Designing a nanobody against a Bacillota nucleoside 2-deoxyribosyltransferase

A protein surface rich in carboxylates is comfortable in water, and a binder that covers it has to repay the cost of displacing that water. This site on a nucleoside 2-deoxyribosyltransferase from Bacillota posed that problem, with acidic and nonpolar groups interspersed across helices and a loop.

Target sequence: MKGYLASHFFNEGMFLWTENLAKIIRDETGLDLYVPQENGEINDKKNNDDIITDIKISQADTAKLKESNILIACLDGLTIDDGVAAEIMAHGVMREFEMEHGIDFPRLIIGIITDMRYLGTGENKLYRNLMVVGKVKEHGHLLVGYPKDPAYLKELVKIINDFIKENN

Starting nanobody (VHH): QVQLVESGGGLVQPGGSLRLSCVASGFTISDYYMNWFRQAPGKEREFVAGVSPGGISTYYADSVKGRFTVSRDDAKNTVYLQMNSLKPEDTGVYYCKRMGKIGVKSLWGQGTQVTVSS

This is the structural model for those sequences.
């Protein structure tokens, strides 16, 4: 089975978190994982021309997304990253289109929120866009993590392994 | 026991009509995409029609558009296929399929024979 790890990696914290998450998924599941930040052909800023890079990035990532059974998406940030939101919606709509036409291609979306403000303090909680979260829940699971608590990572691995086993 | 049972097949002349039913038991169809497939002898199953949860959207193979109508009655736990203007090439075994979702595999019915012959 193939996976796609949707995360923004435009700061050091998210880049390192994404690297670690990719390692855990690869080490503890049989998932063939595509991680956009690892794509040297797209991310080689020394050799890329600015004029055609956005189309090439979109085409490369979209092709990988289309063939992916499992989308793992990070929903952290003040707002959800535009690319991550677009990938969630595209993957969800592809599954809907496939089901509408009787195509039996297993798809799953796993959203991850680790922002401590999401659960809040008392009644104060971090809002997440309803359309994006709704699409995740419609086609999968929403995992809520907390810093230094690895429980959500164990649950992620379990969900992936169960899905692979269920769809052999 | 979870199952889908198709009925309403039979022998009909070209230009005739049939209405197929697919009754589900052991689960409720309300949250599922429900599809019809058919299989001619020596061929693979092919998509015929589909209906989304709540009946919001319906979908048809090009070969049946304008002649076939898929519908659902979630209160009766039943999916229908109204087949009009039948042609000999519509002959085959018609299957109801419940599309899978998280934690639930797709499910096939046993099929009902439709024969369109002069």
């Amino acid at each position: 089975m193939k996976g796609y790890l949707a995360s923004h990696f435009f700061n050091e914290g998210m880049f390192l978190w994404t690297e670690n998450l990719a390692k855990i998924i690869r080490d503890e599941t049989g998932l063939d994982l595509y991680v956009p930040q690892e794509n040297g052909e797209i991310n080689d800023k020394k050799n890329n021309d600015d004029i055609i890079t956005d189309i090439k990035i979109s085409q490369a990532d979209t092709a990988k997304l289309k063939e992916s059974n499992i989308l793992i998406a990070c929903l952290d940030g003040l707002t959800i990253d535009d690319g991550v939101a677009a990938e969630i919606m595209a993957h969800g709509v592809m599954r809907e289109f496939e089901m509408e036409h009787g195509i039996d291609f297993p798809r799953l979306i796993i959203g991850i929120i680790t922002d401590m403000r999401y659960l809040g303090t008392g009644e104060n909680k971090l809002y997440r866009n309803l359309m994006v979260v709704g699409k995740v829940k419609e086609h999968g699971h929403l995992l809520v993590g907390y810093p230094k608590d690895p429980a959500y990572l164990k649950e992620l691995v379990k969900i992936i392994n169960d899905f692979i086993k269920e769809n052999n | 026991q979870v199952q889908l049972v198709e009925s309403g097949g039979g022998l009909v002349q070209p230009g005739g009509s049939l209405r197929l039913s697919c009754v589900a038991s052991g689960f409720t169809i309300s949250d599922y995409y429900m599809n019809w497939f058919r299989q001619a002898p020596g061929k693979e199953r092919e998509f015929v029609a589909g209906v989304s949860p709540g009946g919001i959207s319906t979908y048809y193979a090009d070969s049946v558009k304008g002649r076939f109508t898929v519908s659902r009655d979630d209160a009766k736990n039943t999916v229908y296929l109204q087949m009009n203007s039948l042609k000999p090439e519509d002959t085959g075994v018609y299957y109801c399929k419940r599309m899978g979702k998280i934690g639930v595999k797709s499910l096939w019915g046993q099929g009902t024979q439709v024969t369109v012959s002069s």

All structures and binding changes here were computed from predicted interfaces, and none was measured. Residues are numbered sequentially along each chain, not by an antibody scheme.

On the target, a helix carrying Arg95, Met99, Glu100 and His101 ran into a loop containing Gly102 and Asp104, and another helix carried Asp162, Phe163, Glu166 and Asn167. The starting nanobody met the first helix and loop with all three CDRs and with its framework residues Phe37 and Phe47. A script chose the substitutions, applying each trial to the current lead, which at first was the starting design.

Trial 1. Gly50Ala in CDR2 was paired with Met99Tyr in CDR3. The binder's Gly50 had grazed target Glu100, while its Met99 lay against the target's Met99 and Gly102. The variant ranked far lower, and no reliable binding pose emerged. Both substitutions added bulk near the end of the target helix, so crowding was plausible, though neither could be blamed individually.

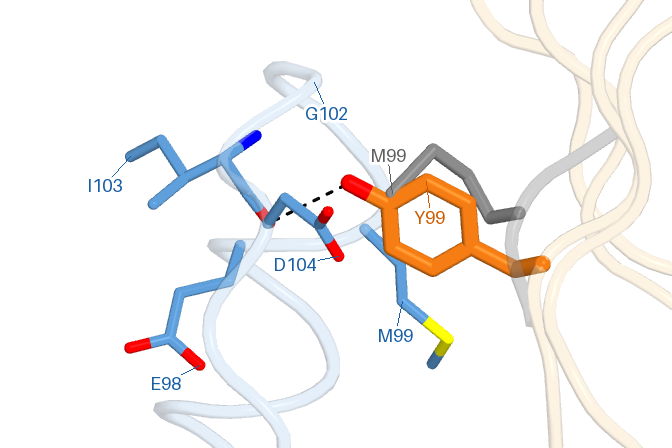
Binder Met99Tyr near target Met99, Gly102 and Asp104, with the old side chain gray, the new one orange and target residues blue. Each close-up shows one of several predicted models, with close polar atoms joined by dashes; a bond that most other predictions lack is treated as absent in the text.

Trial 2. The binder received Tyr33Arg in CDR1 and Val104Thr in CDR3. Tyr33 had rested on target Met99 and Glu100, whereas Val104 had no consistent partner. The predicted effect was strongly negative, leaving no trustworthy pose. Loss of the aromatic ring was the likelier cause, even with an acidic neighbour on offer for arginine, but the pairing left this unproven.

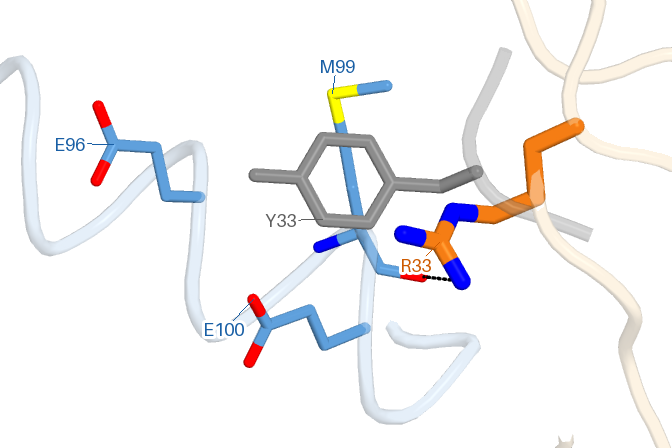
Binder Tyr33Arg beside target Glu96, Met99 and Glu100.

Trial 3. Ile102Phe and Gly103Thr altered adjacent CDR3 residues. Ile102 had packed against target Leu108, His139 and Gly140, and Gly103 had brushed target Glu166. The modelled interface improved, and the pair entered the current lead. Phe102 kept the old contacts and reached target Phe163, while its backbone and Thr103 both hydrogen-bonded to target Asn167. Binder Val104 also settled against target Asp104 and Pro106 and made a backbone hydrogen bond to Asn167. Better anchoring to the second helix probably helped, with the credit shared between the substitutions.

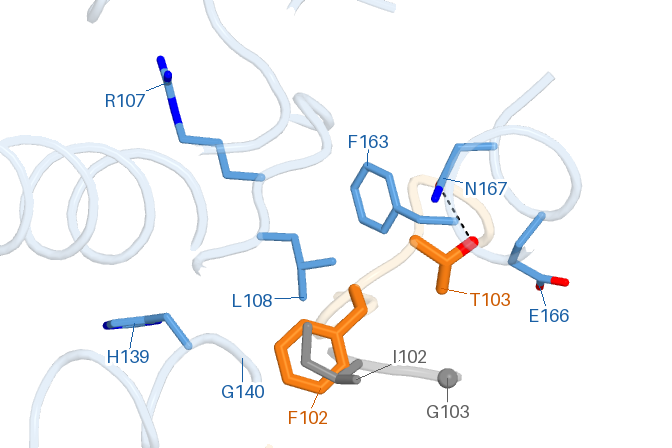
Binder Ile102Phe and Gly103Thr among target Leu108, His139, Phe163, Glu166 and Asn167.

Trial 4. Phe102Gly removed the binder ring that lay against target Leu108, His139, Gly140 and Phe163. This was predicted to weaken binding. Glycine only skimmed Leu108 and Phe163, and the backbone bond to Asn167 disappeared. Binder Tyr59 also lost contact with target His101, and binder Lys97 and Met99 with target Gly102, suggesting that the ring had helped seat this particular design.

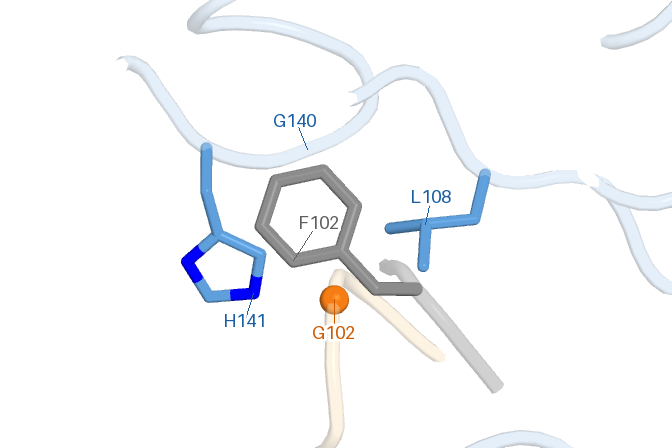
Binder Phe102Gly near target Leu108, Gly140 and His141, with the old binder superimposed on the new pose.

Trial 5. Phe102Ile exchanged the same ring for the original isoleucine, and Ser106Glu replaced a CDR3 serine that hydrogen-bonded to target Asp104. The design fell far down the ranking and had no dependable pose. Since isoleucine had been compatible with the starting interface, suspicion fell on Glu106, which would have set one carboxylate against another.

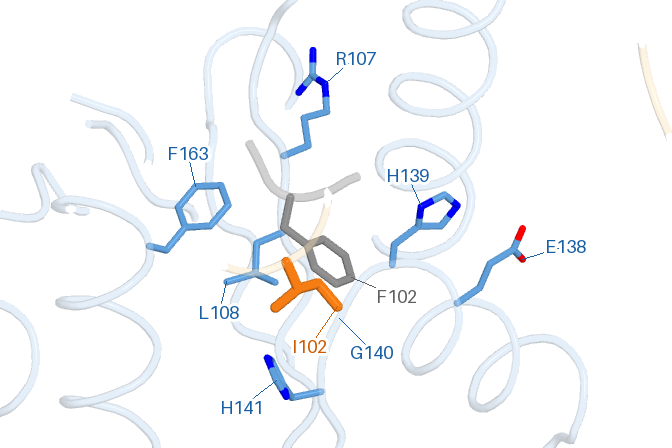
Binder Phe102Ile near target Leu108, His139, Gly140 and Phe163.

Trial 6. Tyr59Thr shortened a CDR2 residue that had packed against target Glu100 and His101 and hydrogen-bonded to Glu100. The predicted effect was positive, and Thr59 joined the current lead. Threonine kept the packing but gave up the hydrogen bond. The contacts did not explain the gain, although a compact side chain may have fitted the helix end more easily.

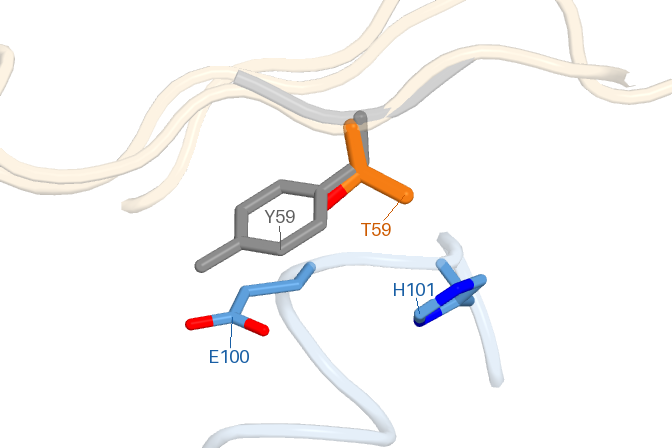
Binder Tyr59Thr beside target Glu100 and His101.

Trial 7. Gly100Ser and Val104Glu were made together in CDR3. The backbone of Gly100 had hydrogen-bonded to target Arg95, and Val104 had contacted target Asp104, Pro106 and Asn167. The ranking hardly moved, so the current lead stayed. Ser100 retained the backbone bond and added another to Arg95, but Glu104 found no stable partner and binder Thr103 lost its bond to target Asn167. Gains and losses may have cancelled.

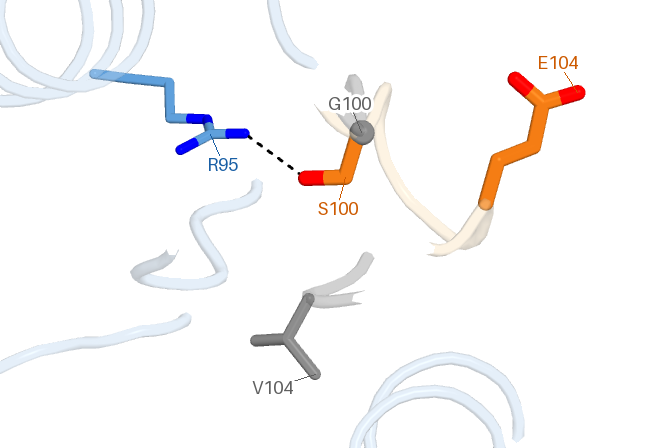
Binder Gly100Ser and Val104Glu with target Arg95, the old binder superimposed on the new pose.

Trial 8. Met99Ala trimmed the binder side chain lying against the target's Met99 and Gly102. Predicted binding was essentially unchanged, and methionine was retained. Alanine still touched target Met99. Binder Asn35 and Thr59 gained hydrogen bonds to target Glu100, the former to its backbone, while binder Thr103 lost its bond to target Asn167. The long side chain therefore seemed dispensable.

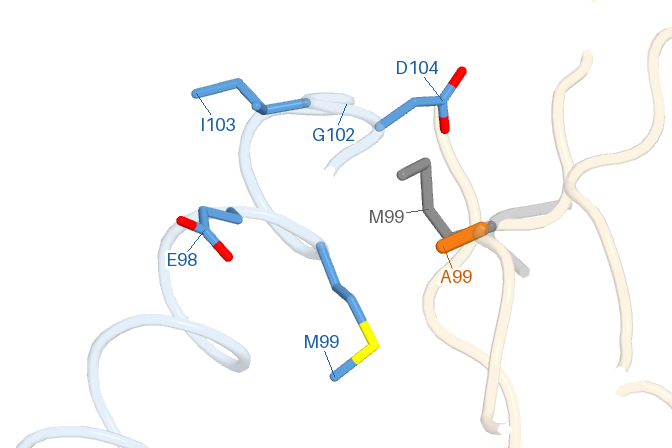
Binder Met99Ala near target Met99, Gly102 and Asp104.

Trial 9. Ser57Lys in CDR2 was combined with Phe102Gly. Ser57 had only grazed target Glu100, while Phe102 covered the target patch around Leu108 and Phe163. The variant ranked higher, and both substitutions passed into the current lead. Lys57 packed against Glu100, and Gly102 kept the backbone bond to target Asn167, although binder Thr103 and Val104 lost theirs and Val104 left target Pro106. A positive charge near an acidic helix may have helped, even without a salt bridge. Phe102Gly alone had ranked lower in trial 4, which pointed to lysine, but Thr59 had arrived since then and the cause was not isolated.

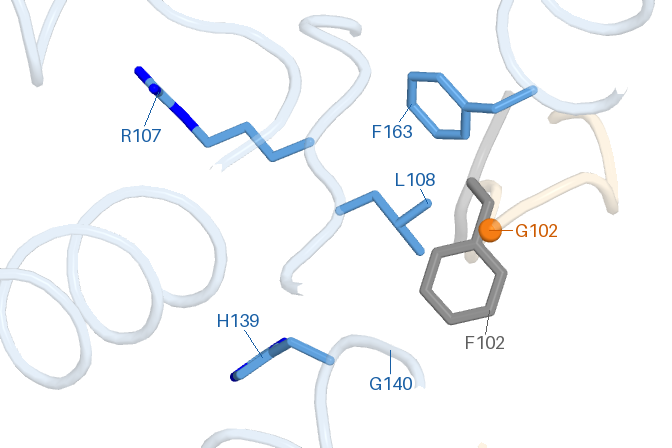
Binder Phe102Gly near target Leu108, His139, Gly140 and Phe163.

Trial 10. Gly102Ser added a small side chain to a binder residue whose backbone bonded to target Asn167. The predicted effect was neutral, and glycine stayed. Serine made the same bond and nothing new, as expected if the main chain was now doing the work here.

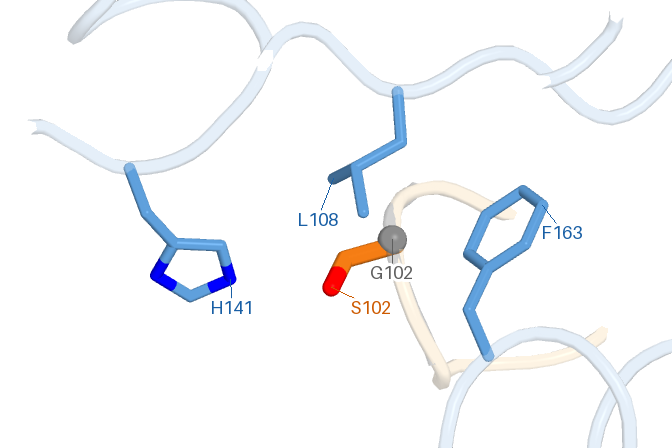
Binder Gly102Ser near target Leu108, His141 and Phe163.

Trial 11. Asn35Arg in CDR1 accompanied Lys97Leu in CDR3. Asn35 had hydrogen-bonded to the backbone of target Met99, and Lys97 had both bonded to the backbone of target Gly102 and formed a salt bridge with target Asp104. The modelled interface deteriorated sharply, with no convincing pose remaining. Leucine could supply neither of lysine's interactions, and arginine was probably too long for asparagine's place, so either might have been responsible.

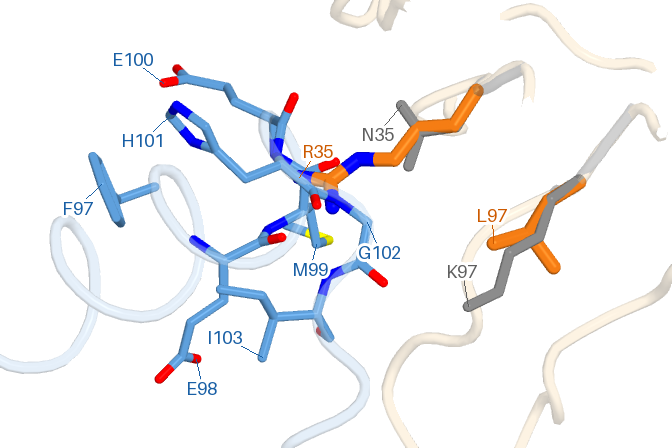
Binder Asn35Arg and Lys97Leu near target Met99, Glu100 and Gly102, with the variant superimposed on the earlier design's pose.

Trial 12. Tyr33Phe removed a hydroxyl from the binder ring lying on target Met99 and Glu100, and Met99Ile branched the binder side chain touching target Met99 and Gly102. Conservative as they looked, together they were predicted to weaken binding greatly, and no pose could be assigned with confidence. The hydroxyl may have mattered, or branching may have distorted CDR3; the earlier contacts could not say which.

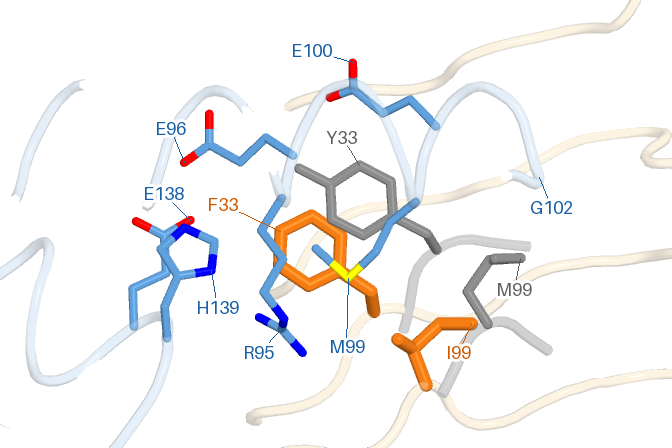
Binder Tyr33Phe and Met99Ile near target Glu96, Met99, Glu100 and Gly102.

Trial 13. Thr59Met lengthened the binder residue resting on target Glu100 and His101. It ranked lower. Methionine touched the same residues, and new contacts appeared, including a salt bridge from binder Lys57 to target Glu100. However, binder Lys97 lost its bond to the target Gly102 backbone, binder Gly102 its bond to target Asn167, and binder Thr103 moved from target Glu166 to Leu108. As with tyrosine, a larger residue here seemed to suit the fit less well than threonine.

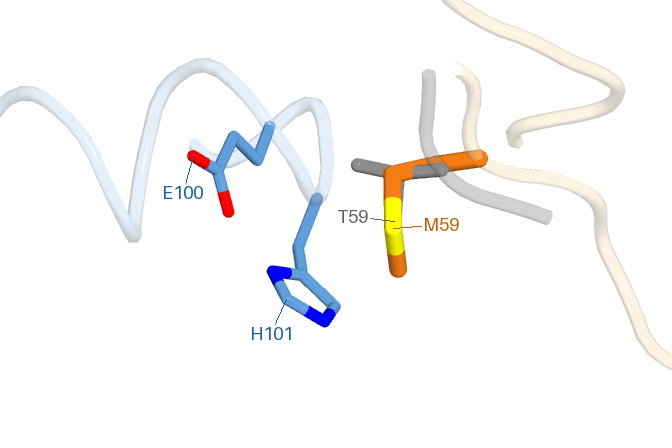
Binder Thr59Met beside target Glu100 and His101.

Trial 14. Gly100Phe placed a ring where the binder backbone had hydrogen-bonded to target Arg95. The predicted effect was large and negative. Phenylalanine packed against target Met99, Phe105 and Pro106, but the Arg95 bond was gone. Serine had preserved that bond, so bulk probably displaced the loop at a cost the new packing could not repay.

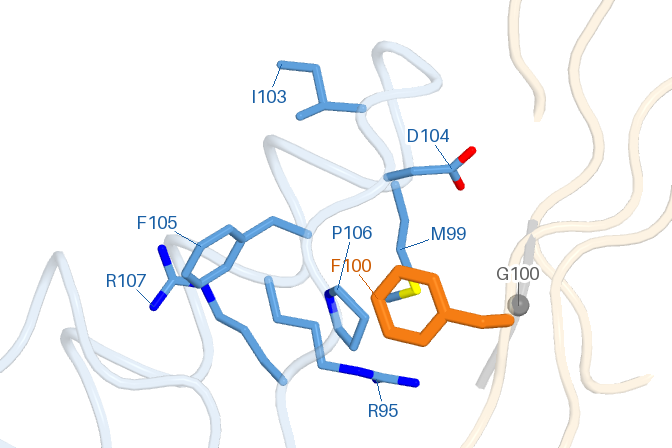
Binder Gly100Phe among target Arg95, Met99, Phe105 and Pro106.

Trial 15. Val104Tyr enlarged a binder residue that by then had no regular target contact. The variant ranked about level with the current lead and was not kept. Tyrosine found no partner either, presumably facing solvent, and the accompanying loss of the bond from binder Gly102 to target Asn167 had little apparent cost.

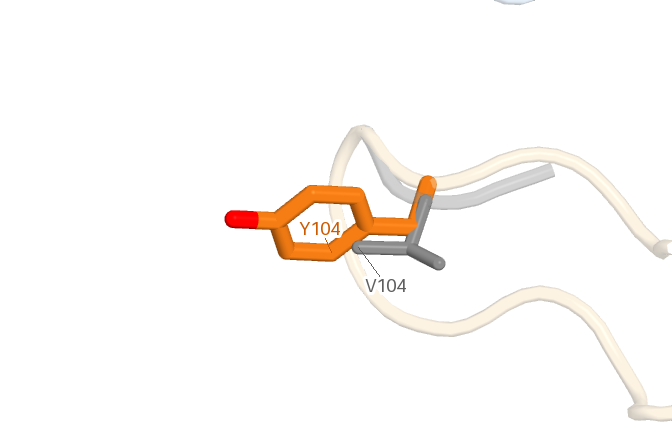
Binder Val104Tyr, with no target residue close enough to be drawn.

Trial 16. Tyr33Phe was paired with Gly50Leu. Binder Tyr33 had lain on target Met99 and Glu100, and binder Gly50 just within reach of Glu100. The modelled interface deteriorated severely and yielded no credible pose. Leucine may have lacked room, but Tyr33Phe had also featured in trial 12, so both remained suspects.

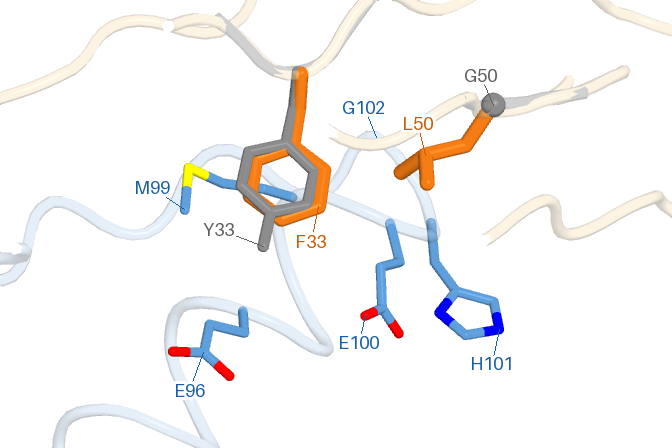
Binder Tyr33Phe and Gly50Leu near target Met99, Glu100 and His101, with the variant superimposed on the earlier design's pose.

Trial 17. Asn35Trp and Gly102Tyr introduced aromatics at binder positions that had hydrogen-bonded to the target Met99 backbone and to target Asn167, respectively. The ranking dropped steeply, and the pose became uncertain. Position 102 had accommodated phenylalanine earlier, making a clash from Trp35 the more plausible explanation.

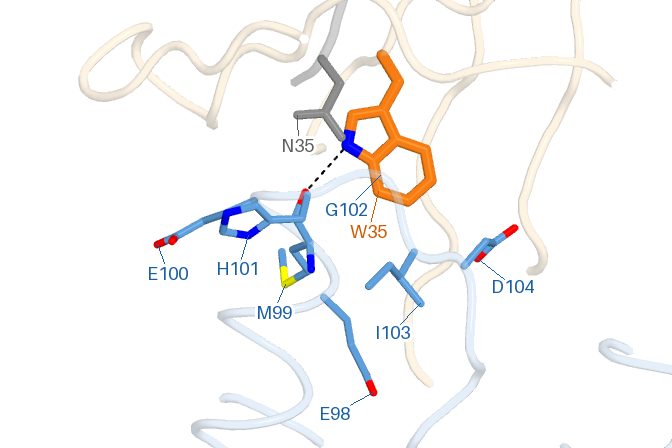
Binder Asn35Trp near target Met99, Glu100, His101 and Gly102.

Trial 18. Lys97Tyr replaced the binder's link to target Gly102 and Asp104, while Thr103Arg changed a binder residue packed against target Asp162 and Glu166. The pair was predicted to weaken binding drastically, with no well-supported pose. Arginine might have suited those acids, but any benefit was hidden, probably by the loss of lysine's salt bridge and backbone bond.

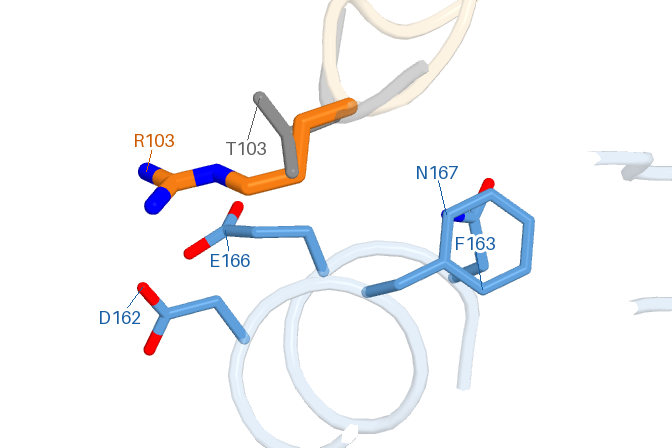
Binder Thr103Arg near target Asp162, Phe163, Glu166 and Asn167, with the variant superimposed on the earlier design's pose.

The best design overall came from trial 9. It carried Ser57Lys, Tyr59Thr, Ile102Gly and Gly103Thr, ranked far higher than the start and had a confidently predicted interface.

Final nanobody: QVQLVESGGGLVQPGGSLRLSCVASGFTISDYYMNWFRQAPGKEREFVAGVSPGGIKTTYADSVKGRFTVSRDDAKNTVYLQMNSLKPEDTGVYYCKRMGKGTVKSLWGQGTQVTVSS

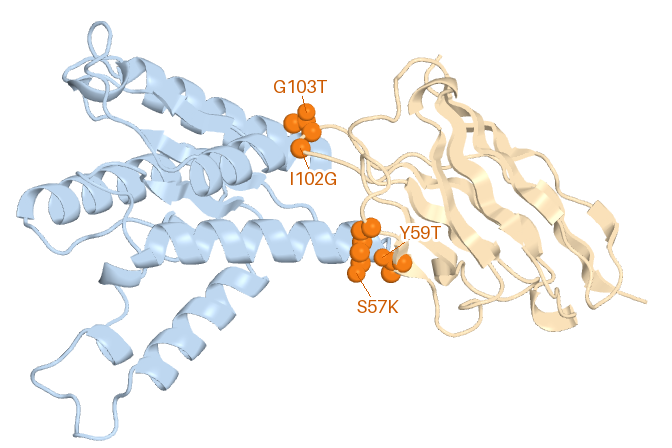
The whole final complex, with the target pale blue, the binder pale orange and side chains that differ from the start shown as orange spheres.

The predictions favored a close fit around target residues 99 to 104. Binder Tyr33, Phe37 and Phe47 supplied aromatic packing, Asn35 and Lys97 bonded to exposed target backbone, and Lys97 and Ser106 met target Asp104 with a positive charge and a hydroxyl. Every variant that altered binder position 33, 35, 50, 97 or 106 ranked far lower, although each carried a second substitution, so the case for keeping each residue was circumstantial.

Beside target Glu100 and His101, the predictions preferred compact threonine to tyrosine or methionine at binder position 59, and probably lysine at 57. In CDR3 they favored a small residue at 100 that left the backbone bonded to target Arg95, and were consistent with threonine at 103 against the second helix. Binder position 99 accepted methionine or alanine, 102 depended on its context, and 104 was permissive. The changes to avoid, on this computed evidence, were bulk at binder positions 35, 50 and 100, an acid facing target Asp104, and new contacts gained at the expense of the backbone hydrogen bonds to target Arg95 and Gly102.